# Side-chain replacements in a nanobody against a TusA family sulfurtransferase

Target, a TusA family sulfurtransferase from Synechococcaceae: MNAAVPAASGGGDQTPEEAPEQIAIAACLDLVGTPCPLNFIRTRLALERIPDGAWLQVDLDPGEPLTMVSQGIAADGHGLRQAARNDGSVRLWIRRHGA

Starting nanobody (VHH): QVQLVESGGGSVQAGGSLRLSCAASGYTSDNYLVGWFRQAPGKEREGVAALYGPRGRKYYADSVKGRFTVSLDNAKNTVYLQMNSLKPEDTALYYCAAAELSDELNDTPRQNIYWGQGTQVTVSA

Backbone model:
Amino acid sequence: MNAAVPAASGGGDQTPEEAPEQIAIAACLDLVGTPCPLNFIRTRLALERIPDGAWLQVDLDPGEPLTMVSQGIAADGHGLRQAARNDGSVRLWIRRHGA
Amino acid sequence: QVQLVESGGGSVQAGGSLRLSCAASGYTSDNYLVGWFRQAPGKEREGVAALYGPRGRKYYADSVKGRFTVSLDNAKNTVYLQMNSLKPEDTALYYCAAAELSDELNDTPRQNIYWGQGTQVTVSA
């Protein structure tokens, strides 16, 4: 019943933490292999198509892709959570205009 | 097929200006990103500036903000990159690129990126 609590972060025995069923996800993007800044631009556009307060899931490469998208999404005023995946990619959950 | 032809590269001294052009053809929709990437010897290719979406929204890398301006001439299907206050660090092969943007949620966007052949920009100290 606490499934949608945004304060929890990934790691430990909750991998992949905040399991998707605990966060109602409006859309999913697979951006592994997508170069910057196209990965950020696609993420930004997808967020504009979901309601305020809803969540977007995005899979990304680590390193510069993760840094660019995370910084850009925060600068646009969205909330962000992340978890590492076993294949080395990173999963983001982005809440449109939410904290 | 989308075709991209760059022009306008050349040599200039630091502080100078250049204008790159990217003539584009073969689009079937209005929902594209058209942008500029650059690659210096021994470095990763990086995105520099882009126009995207039907209203011509713009993106600029932090390293070029305030110095570079991207624009579109709809009549000619040509995207321009105006480069002012050039620095030696801007020396690179500049590529025009285009990518289709998806309108559907829960869809994996097409990963195809169409690249031009590149135009060299050299900035002397």
């Amino acid at each position: 019943m606490n499934a949608a609590v945004p304060a929890a972060s990934g790691g430990g025995d909750q991998t992949p933490e905040e399991a998707p069923e605990q966060i109602a996800i409006a859309a999913c993007l697979d951006l592994v292999g997508t170069p910057c800044p196209l990965n950020f631009i696609r993420t930004r556009l997808a967020l504009e198509r979901i309601p305020d307060g809803a969540w977007l899931q995005v899979d990304l490469d680590p390193g510069e892709p993760l840094t660019m998208v995370s910084q850009g999404i925060a600068a646009d005023g969205h909330g962000l959570r992340q978890a590492a995946r076993n294949d080395g990619s990173v999963r983001l959950w982005i809440r449109r205009h939410g904290a | 097929q989308v075709q991209l032809v760059e022009s306008g590269g050349g040599s200039v001294q630091a502080g100078g200006s250049l204008r790159l052009s990217c003539a584009a053809s073969g689009y079937t929709s209005d929902n594209y990103l058209v942008g500029w990437f650059r690659q210096a010897p021994g470095k990763e290719r990086e995105g520099v500036a882009a126009l995207y979406g039907p209203r011509g929204r713009k993106y600029y890398a932090d390293s070029v903000k305030g110095r570079f301006t991207v624009s579109l001439d709809n009549a000619k299907n040509t995207v321009y990159l105006q480069m002012n206050s050039l620095k030696p660090e801007d020396t690179a092969l500049y590529y025009c690129a285009a990518a289709e943007l998806s309108d559907e949620l829960n869809d994996t966007p097409r990963q195809n990126i169409y690249w031009g052949q590149g135009t060299q920009v050299t900035v002397s100290a």

The site on the target combines a helical face, running from Leu38 to Arg49, with the strand and loop from Ala26 to Pro37. It mixes nonpolar side chains, such as Leu38, Ile41 and Leu45, with charged ones, including Asp30, Arg42, Glu48 and Arg49. The nanobody meets it mainly through CDR2 and CDR3.

All structures and binding outcomes described here are computed, not measured. Numbering is sequential along each chain and follows no antibody scheme. Each mutant is built on the running best, initially the starting nanobody, and compared with it.

## 1. L105W

Binder Leu105, in CDR3, rests against target Ala27, Arg49 and Ile50. With tryptophan there, predicted affinity is lower, and the replacement is dropped. Of those partners, Trp105 keeps only Ala27, which suggests that the rigid indole fits this spot less well than leucine.

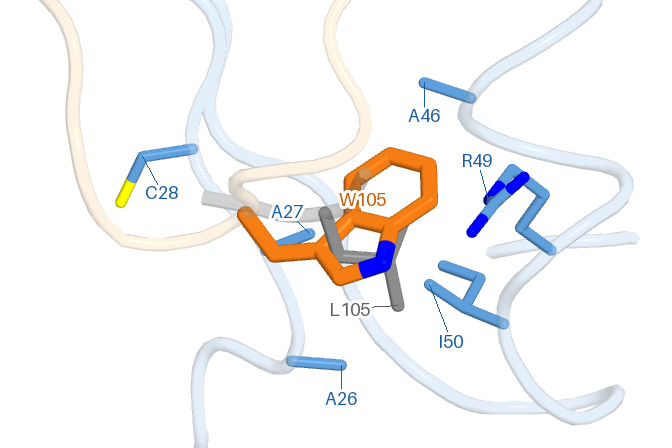
L105W beside target Ala27, Arg49 and Ile50, with the old side chain gray, the new one orange and target residues blue. The close-ups each come from a single predicted structure, whose polar contacts are dashed; the text follows the consensus of the predictions, so the two can differ.

## 2. Y52V + A99F + T108R + Q111N

In CDR2, Tyr52 lies on target Ile41 and Leu45 and hydrogen-bonds to Arg44. In CDR3, Ala99 touches target Leu38, Thr108 grazes target Asp30, and Gln111 has no consistent partner. Predicted affinity is far lower, and the starting nanobody stays. No reliable binding pose emerges, so the loss cannot be traced to any one replacement.

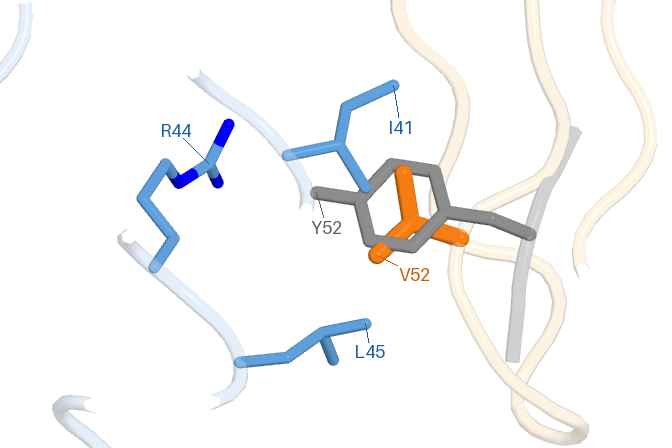
Y52V with target Ile41, Arg44 and Leu45.

## 3. L33V + E100K + L101V + S102P

Leu33, in CDR1, contacts target Ile41. In CDR3, Leu101 lies against target Arg42 and Leu45, while Glu100 and Ser102 make backbone hydrogen bonds to target Arg42 and Arg49, respectively. This mutant has higher predicted affinity and becomes the running best.

Val33 reaches both Leu38 and Ile41 of the target, Val101 keeps Leu45, and Lys100 only brushes Arg42. Pro102 retains the backbone bond to Arg49 and leans on Arg42. Binder Phe37 also gains target Leu38, and binder Leu105 gains target Ala46. Smaller side chains and a proline-stiffened loop may seat the nanobody better on the helix, although the individual contributions are not separated.

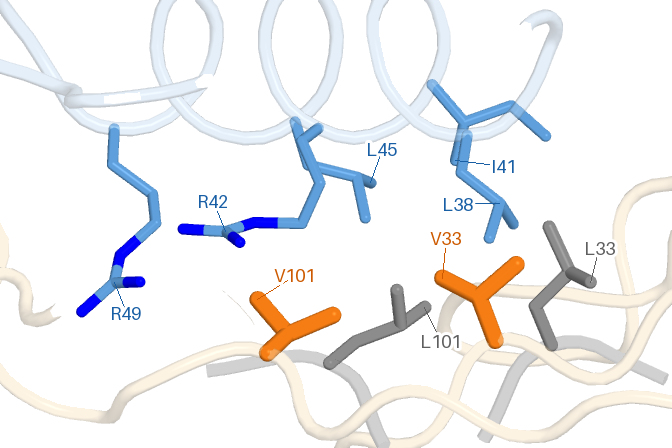
L33V and L101V with target Leu38, Ile41, Arg42, Leu45 and Arg49.

## 4. R57T + P102A

Arg57, in CDR2, forms a salt bridge with target Glu48 but sits near the like charge of target Arg44. Binder Pro102 contacts target Arg42 and Arg49. Predicted affinity is essentially unchanged, and neither replacement is kept.

Thr57 touches target Ile41, and Ala102 preserves the backbone bond to Arg49. Binder Tyr52 loses target Ile41 and Arg44, but binder Arg55 takes over the salt bridge to Glu48, so gains and losses may cancel.

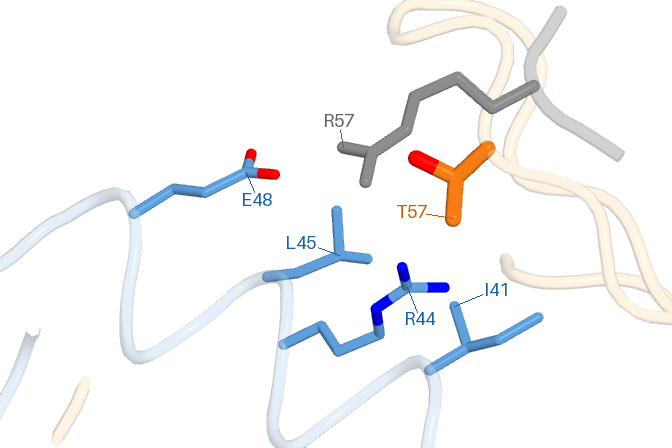
R57T with target Ile41, Arg44, Leu45 and Glu48.

## 5. I113V

Ile113, late in CDR3, sits against target Leu38. Shortening it to valine gives lower predicted affinity, and isoleucine stays. Val113 contacts target Thr34 and Pro35 instead. In this background, the missing methyl group probably costs useful nonpolar contact with Leu38.

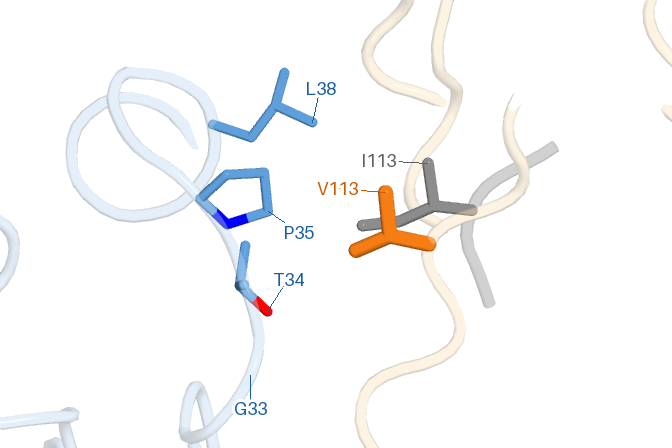
I113V with target Gly33, Thr34, Pro35 and Leu38.

## 6. R110G

Arg110, in CDR3, pairs with target Asp30 in a salt bridge and lies along Val32. Predicted affinity is lower for the glycine mutant, which is set aside.

Gly110 makes no lasting contact. Elsewhere, binder Pro102 loses its bond to target Arg49 and binder Leu105 loses target Ala46, although some new contacts form on the helix. Removing the charge pair and making the backbone more flexible plausibly unsettles CDR3.

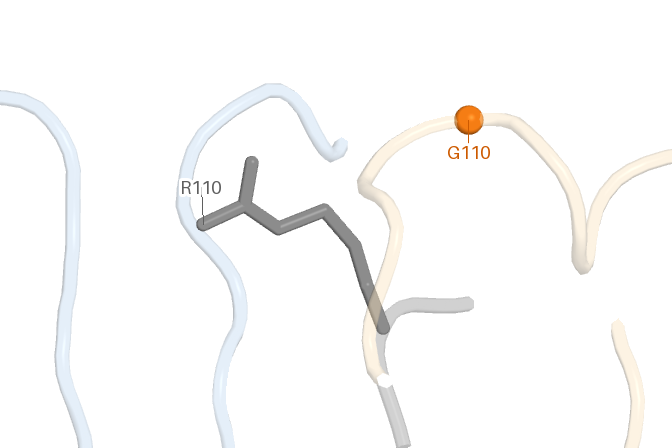
R110G, with the old binder laid onto the new pose and no target residue near enough to draw.

## 7. Y52Q + Y59M + V101F + Q111Y

Binder Tyr52 contacts target Ile41, Arg44 and Leu45, and Tyr59, also in CDR2, covers target Pro37 and Phe40. Binder Val101 touches target Leu45, while Gln111 has no regular partner. The combination has much lower predicted affinity and is not kept. Its pose is too uncertain to read contacts from. Losing both CDR2 rings and crowding position 101 are possible causes.

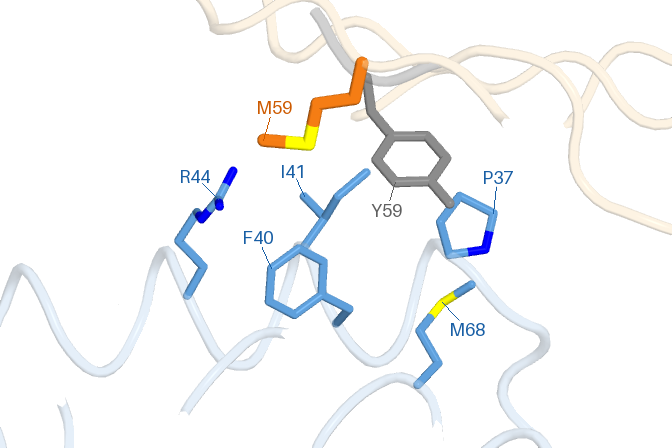
Y59M, laid onto the earlier design's pose, with target Pro37, Phe40, Ile41, Arg44 and Met68.

## 8. Y52I + Y59W + V101W + L105M

Binder Tyr52, Tyr59 and Val101 have the contacts just described, and Leu105 nestles against target Ala27, Ala46 and Arg49. Predicted affinity is far lower, so the running best stands. The mutant cannot be placed on the target with confidence. Two new tryptophans may be too bulky, but the other replacements could equally be responsible.

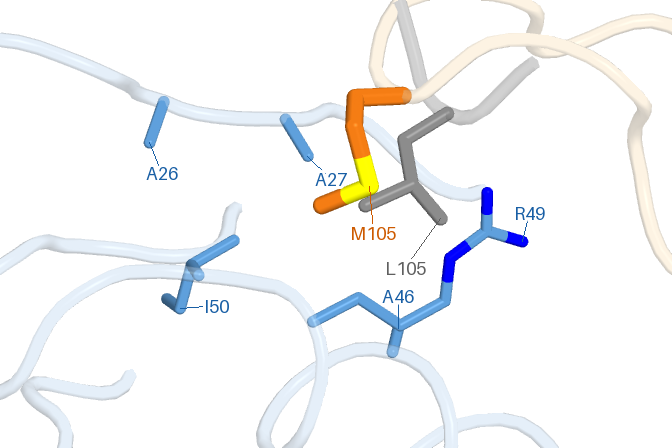
L105M with target Ala26, Ala27, Ala46, Arg49 and Ile50.

## 9. Y59V + D103I

Binder Tyr59 lies on target Pro37 and Phe40, and Asp103, in CDR3, makes a backbone hydrogen bond to target Arg49. Replacing both leaves predicted affinity much lower, with no dependable pose, and the pair is discarded. Valine lacks the reach of an aromatic ring, and isoleucine removes a negative charge near Arg49; either could matter.

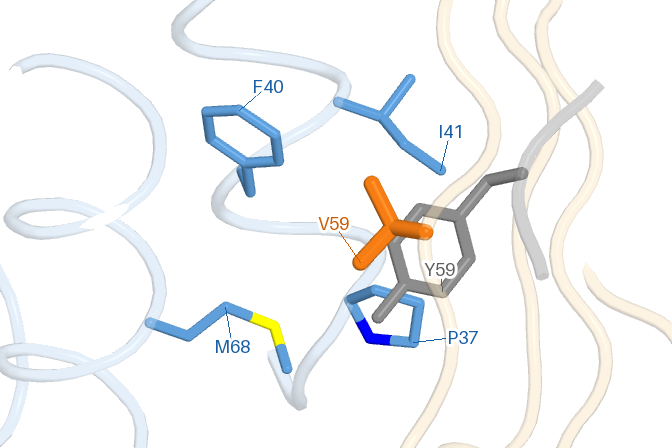
Y59V with target Pro37, Phe40, Ile41 and Met68.

## 10. Y52A

This replacement removes the ring and hydroxyl through which binder Tyr52 meets target Ile41, Leu45 and Arg44. Predicted affinity is lower, and tyrosine stays. Ala52 still touches Leu45, but binder Val101 no longer does. A large side chain at position 52 therefore seems to support the packing around this target leucine.

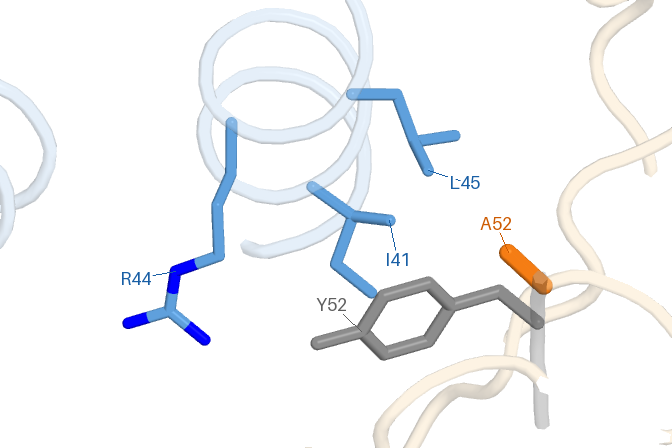
Y52A with target Ile41, Arg44 and Leu45.

## 11. V101P

Binder Val101 rests on target Leu45. Proline in its place yields lower predicted affinity and is not adopted. Pro101 only skims target Arg42 and Leu45. Its ring, coming directly before Pro102, probably constrains the loop in a way that holds it off the helix.

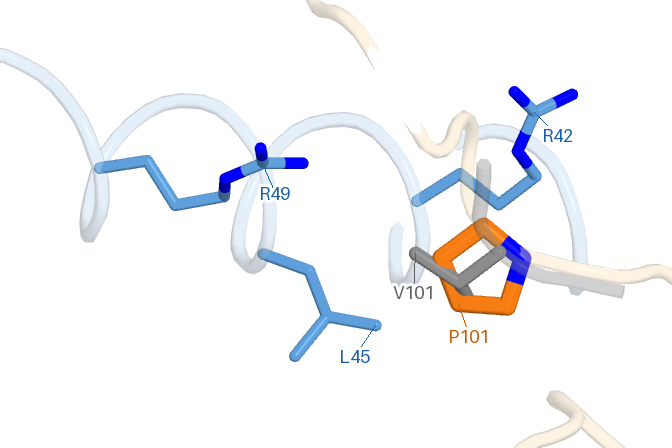
V101P with target Arg42, Leu45 and Arg49.

## 12. R57W

Binder Arg57 bridges to target Glu48, close to target Arg44. Tryptophan leaves predicted affinity about the same, and arginine is retained.

Trp57 spreads across target Ile41, Arg44, Leu45 and Glu48, and binder Arg55 again picks up the salt bridge. However, binder Tyr52 loses target Ile41 and Arg44, and binder Phe37 loses target Pro37. The indole appears to redistribute contact without a net benefit.

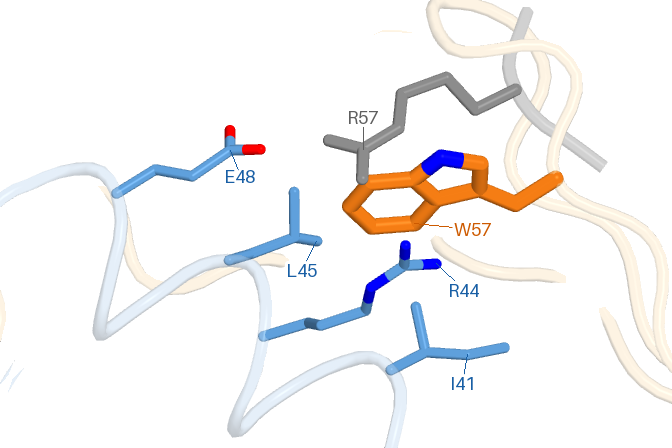
R57W with target Ile41, Arg44, Leu45 and Glu48.

## 13. Y52F

Binder Tyr52 lies on target Ile41 and Leu45, with a hydrogen bond to Arg44. Without its hydroxyl, predicted affinity is higher, and this mutant becomes the running best.

Phe52 contacts only Leu45. Binder Val33 gains target Arg42, and binder Arg110 packs against target Asp30, while binder Arg57 trades its Glu48 salt bridge for contact with Arg44. These shifts do not clearly explain the gain. Taken with Y52A, the result suggests that the ring is useful, whereas the hydroxyl may not repay the cost of leaving water.

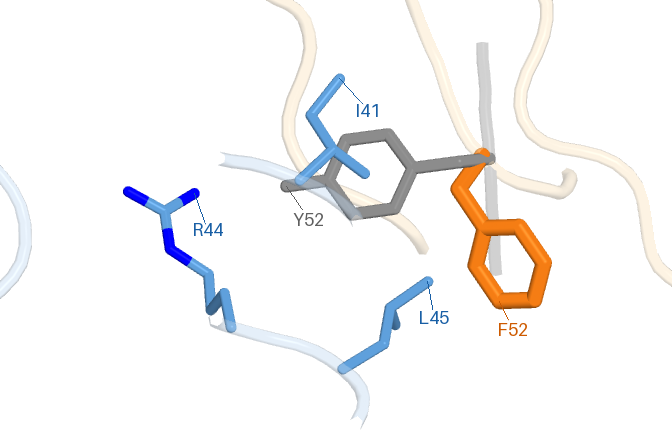
Y52F with target Ile41, Arg44 and Leu45.

## 14. A99Q + I113V

In the running best, binder Ala99 has no stable contact, and Ile113 touches target Thr34, Pro35 and Leu38. Together the replacements give higher predicted affinity, and both are carried forward.

Gln99 hydrogen-bonds to and packs against target Thr34 and Arg42, while Val113 keeps only Pro35. Binder Asn106 gains a bond to the backbone of target Ala26, and binder Val101 reaches target Arg42. Binder Gln111 gives up contacts it had acquired with target Asp30, Leu31 and Arg42.

Because I113V alone was unfavorable in mutant 5, glutamine is the likelier source of the gain. The background has since changed, however, and the smaller valine may make room for it.

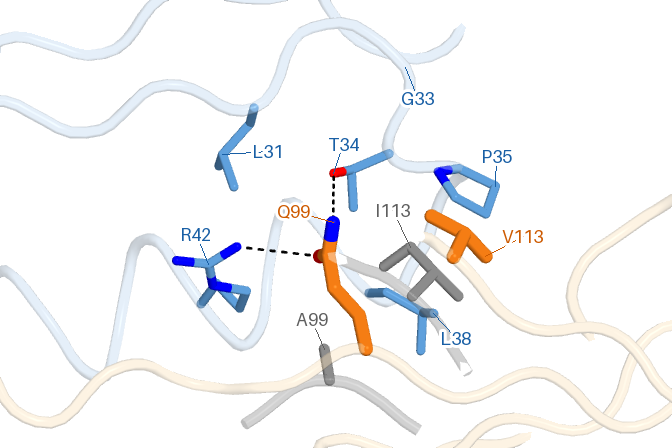
A99Q and I113V with target Leu31, Gly33, Thr34, Pro35, Leu38 and Arg42.

## 15. R57L

Binder Arg57 is once more paired with target Glu48 in the running best. Leucine makes no appreciable difference to predicted affinity and is not kept. Leu57 touches target Leu45, as does binder Arg55, which also bridges to Glu48. This recurring stand-in may explain why position 57 tolerates such different side chains.

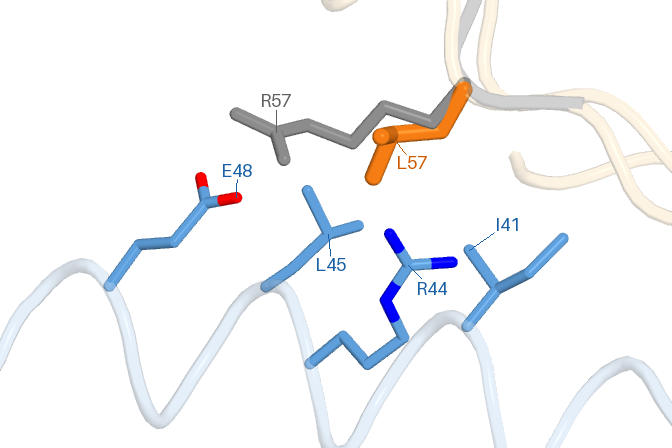
R57L with target Ile41, Arg44, Leu45 and Glu48.

## 16. V33L

Binder Val33 contacts target Leu38, Ile41 and Arg42, and this replacement restores the original leucine. Predicted affinity is about level, so valine stays. Leu33 touches the same residues, and binder Tyr59 adds target Ile41. Either aliphatic side chain seems to suit the site, which hints that the gain in mutant 3 owed more to its CDR3 replacements.

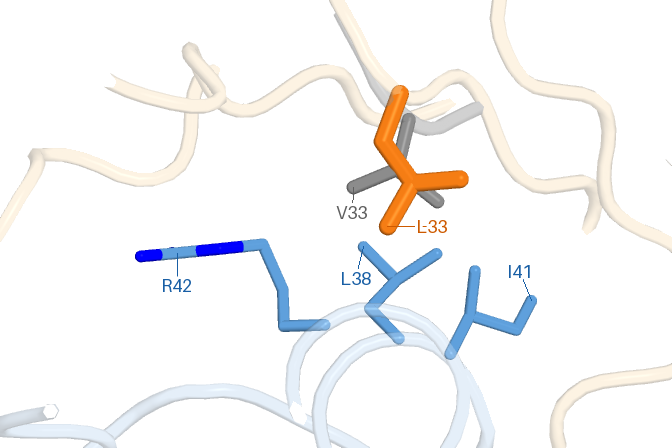
V33L with target Leu38, Ile41 and Arg42.

## 17. Y59F + R110M

Binder Tyr59 now lies against target Pro37 and Met68, while Arg110 contacts target Val32 and forms its salt bridge with Asp30. Predicted affinity is far lower, no credible pose is found, and the running best is unchanged. Methionine cannot supply the charge pair, in line with the loss seen for R110G, but the missing tyrosine hydroxyl may also contribute.

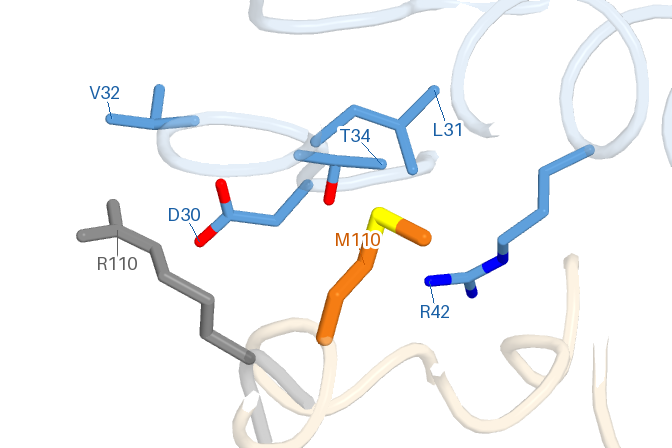
R110M, laid onto the earlier design's pose, with target Asp30, Leu31, Val32, Thr34 and Arg42.

## The best design and what the target favors

Mutant 14 is the best overall, carrying L33V + Y52F + A99Q + E100K + L101V + S102P + I113V. Its predicted affinity is far higher than that of the starting nanobody, and its interface is modelled with confidence.

Final sequence: QVQLVESGGGSVQAGGSLRLSCAASGYTSDNYVVGWFRQAPGKEREGVAALFGPRGRKYYADSVKGRFTVSLDNAKNTVYLQMNSLKPEDTALYYCAAQKVPDELNDTPRQNVYWGQGTQVTVSA

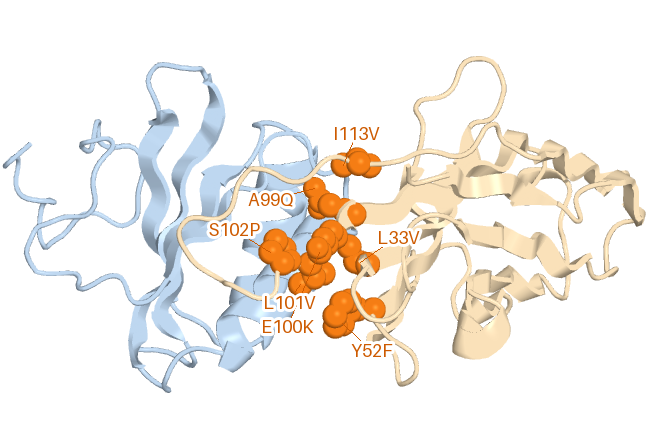
The final complex, with the target pale blue, the binder pale orange and side chains that differ from the start as orange spheres.

On the target's helix, the predictions favor nonpolar side chains of suitable size: valine or leucine at binder position 33 against Leu38 and Ile41, and phenylalanine at 52 with valine at 101 against Leu45. Binder Leu105 fits among target Ala27, Ala46 and Arg49. The target's Pro35 and Pro37 are covered by binder Tyr59, Val113 and the framework residues Phe37 and Trp115.

The favored polar contacts come from CDR3. Arg110 pairs with target Asp30, and Gln99, accompanied by Val113, bonds to target Thr34 and Arg42. Asn106 bonds to the target backbone at Ala26 and Cys28, and Asp103 makes a backbone bond to target Arg49. Binder position 57 is permissive, at least with Arg55 nearby.

The predictions disfavor alanine at binder position 52, proline at 101, tryptophan at 105, glycine at 110, and valine at 113 as a lone replacement. Every mutant that replaces Tyr59 has far lower predicted affinity, so keeping it is prudent, although it is never changed alone.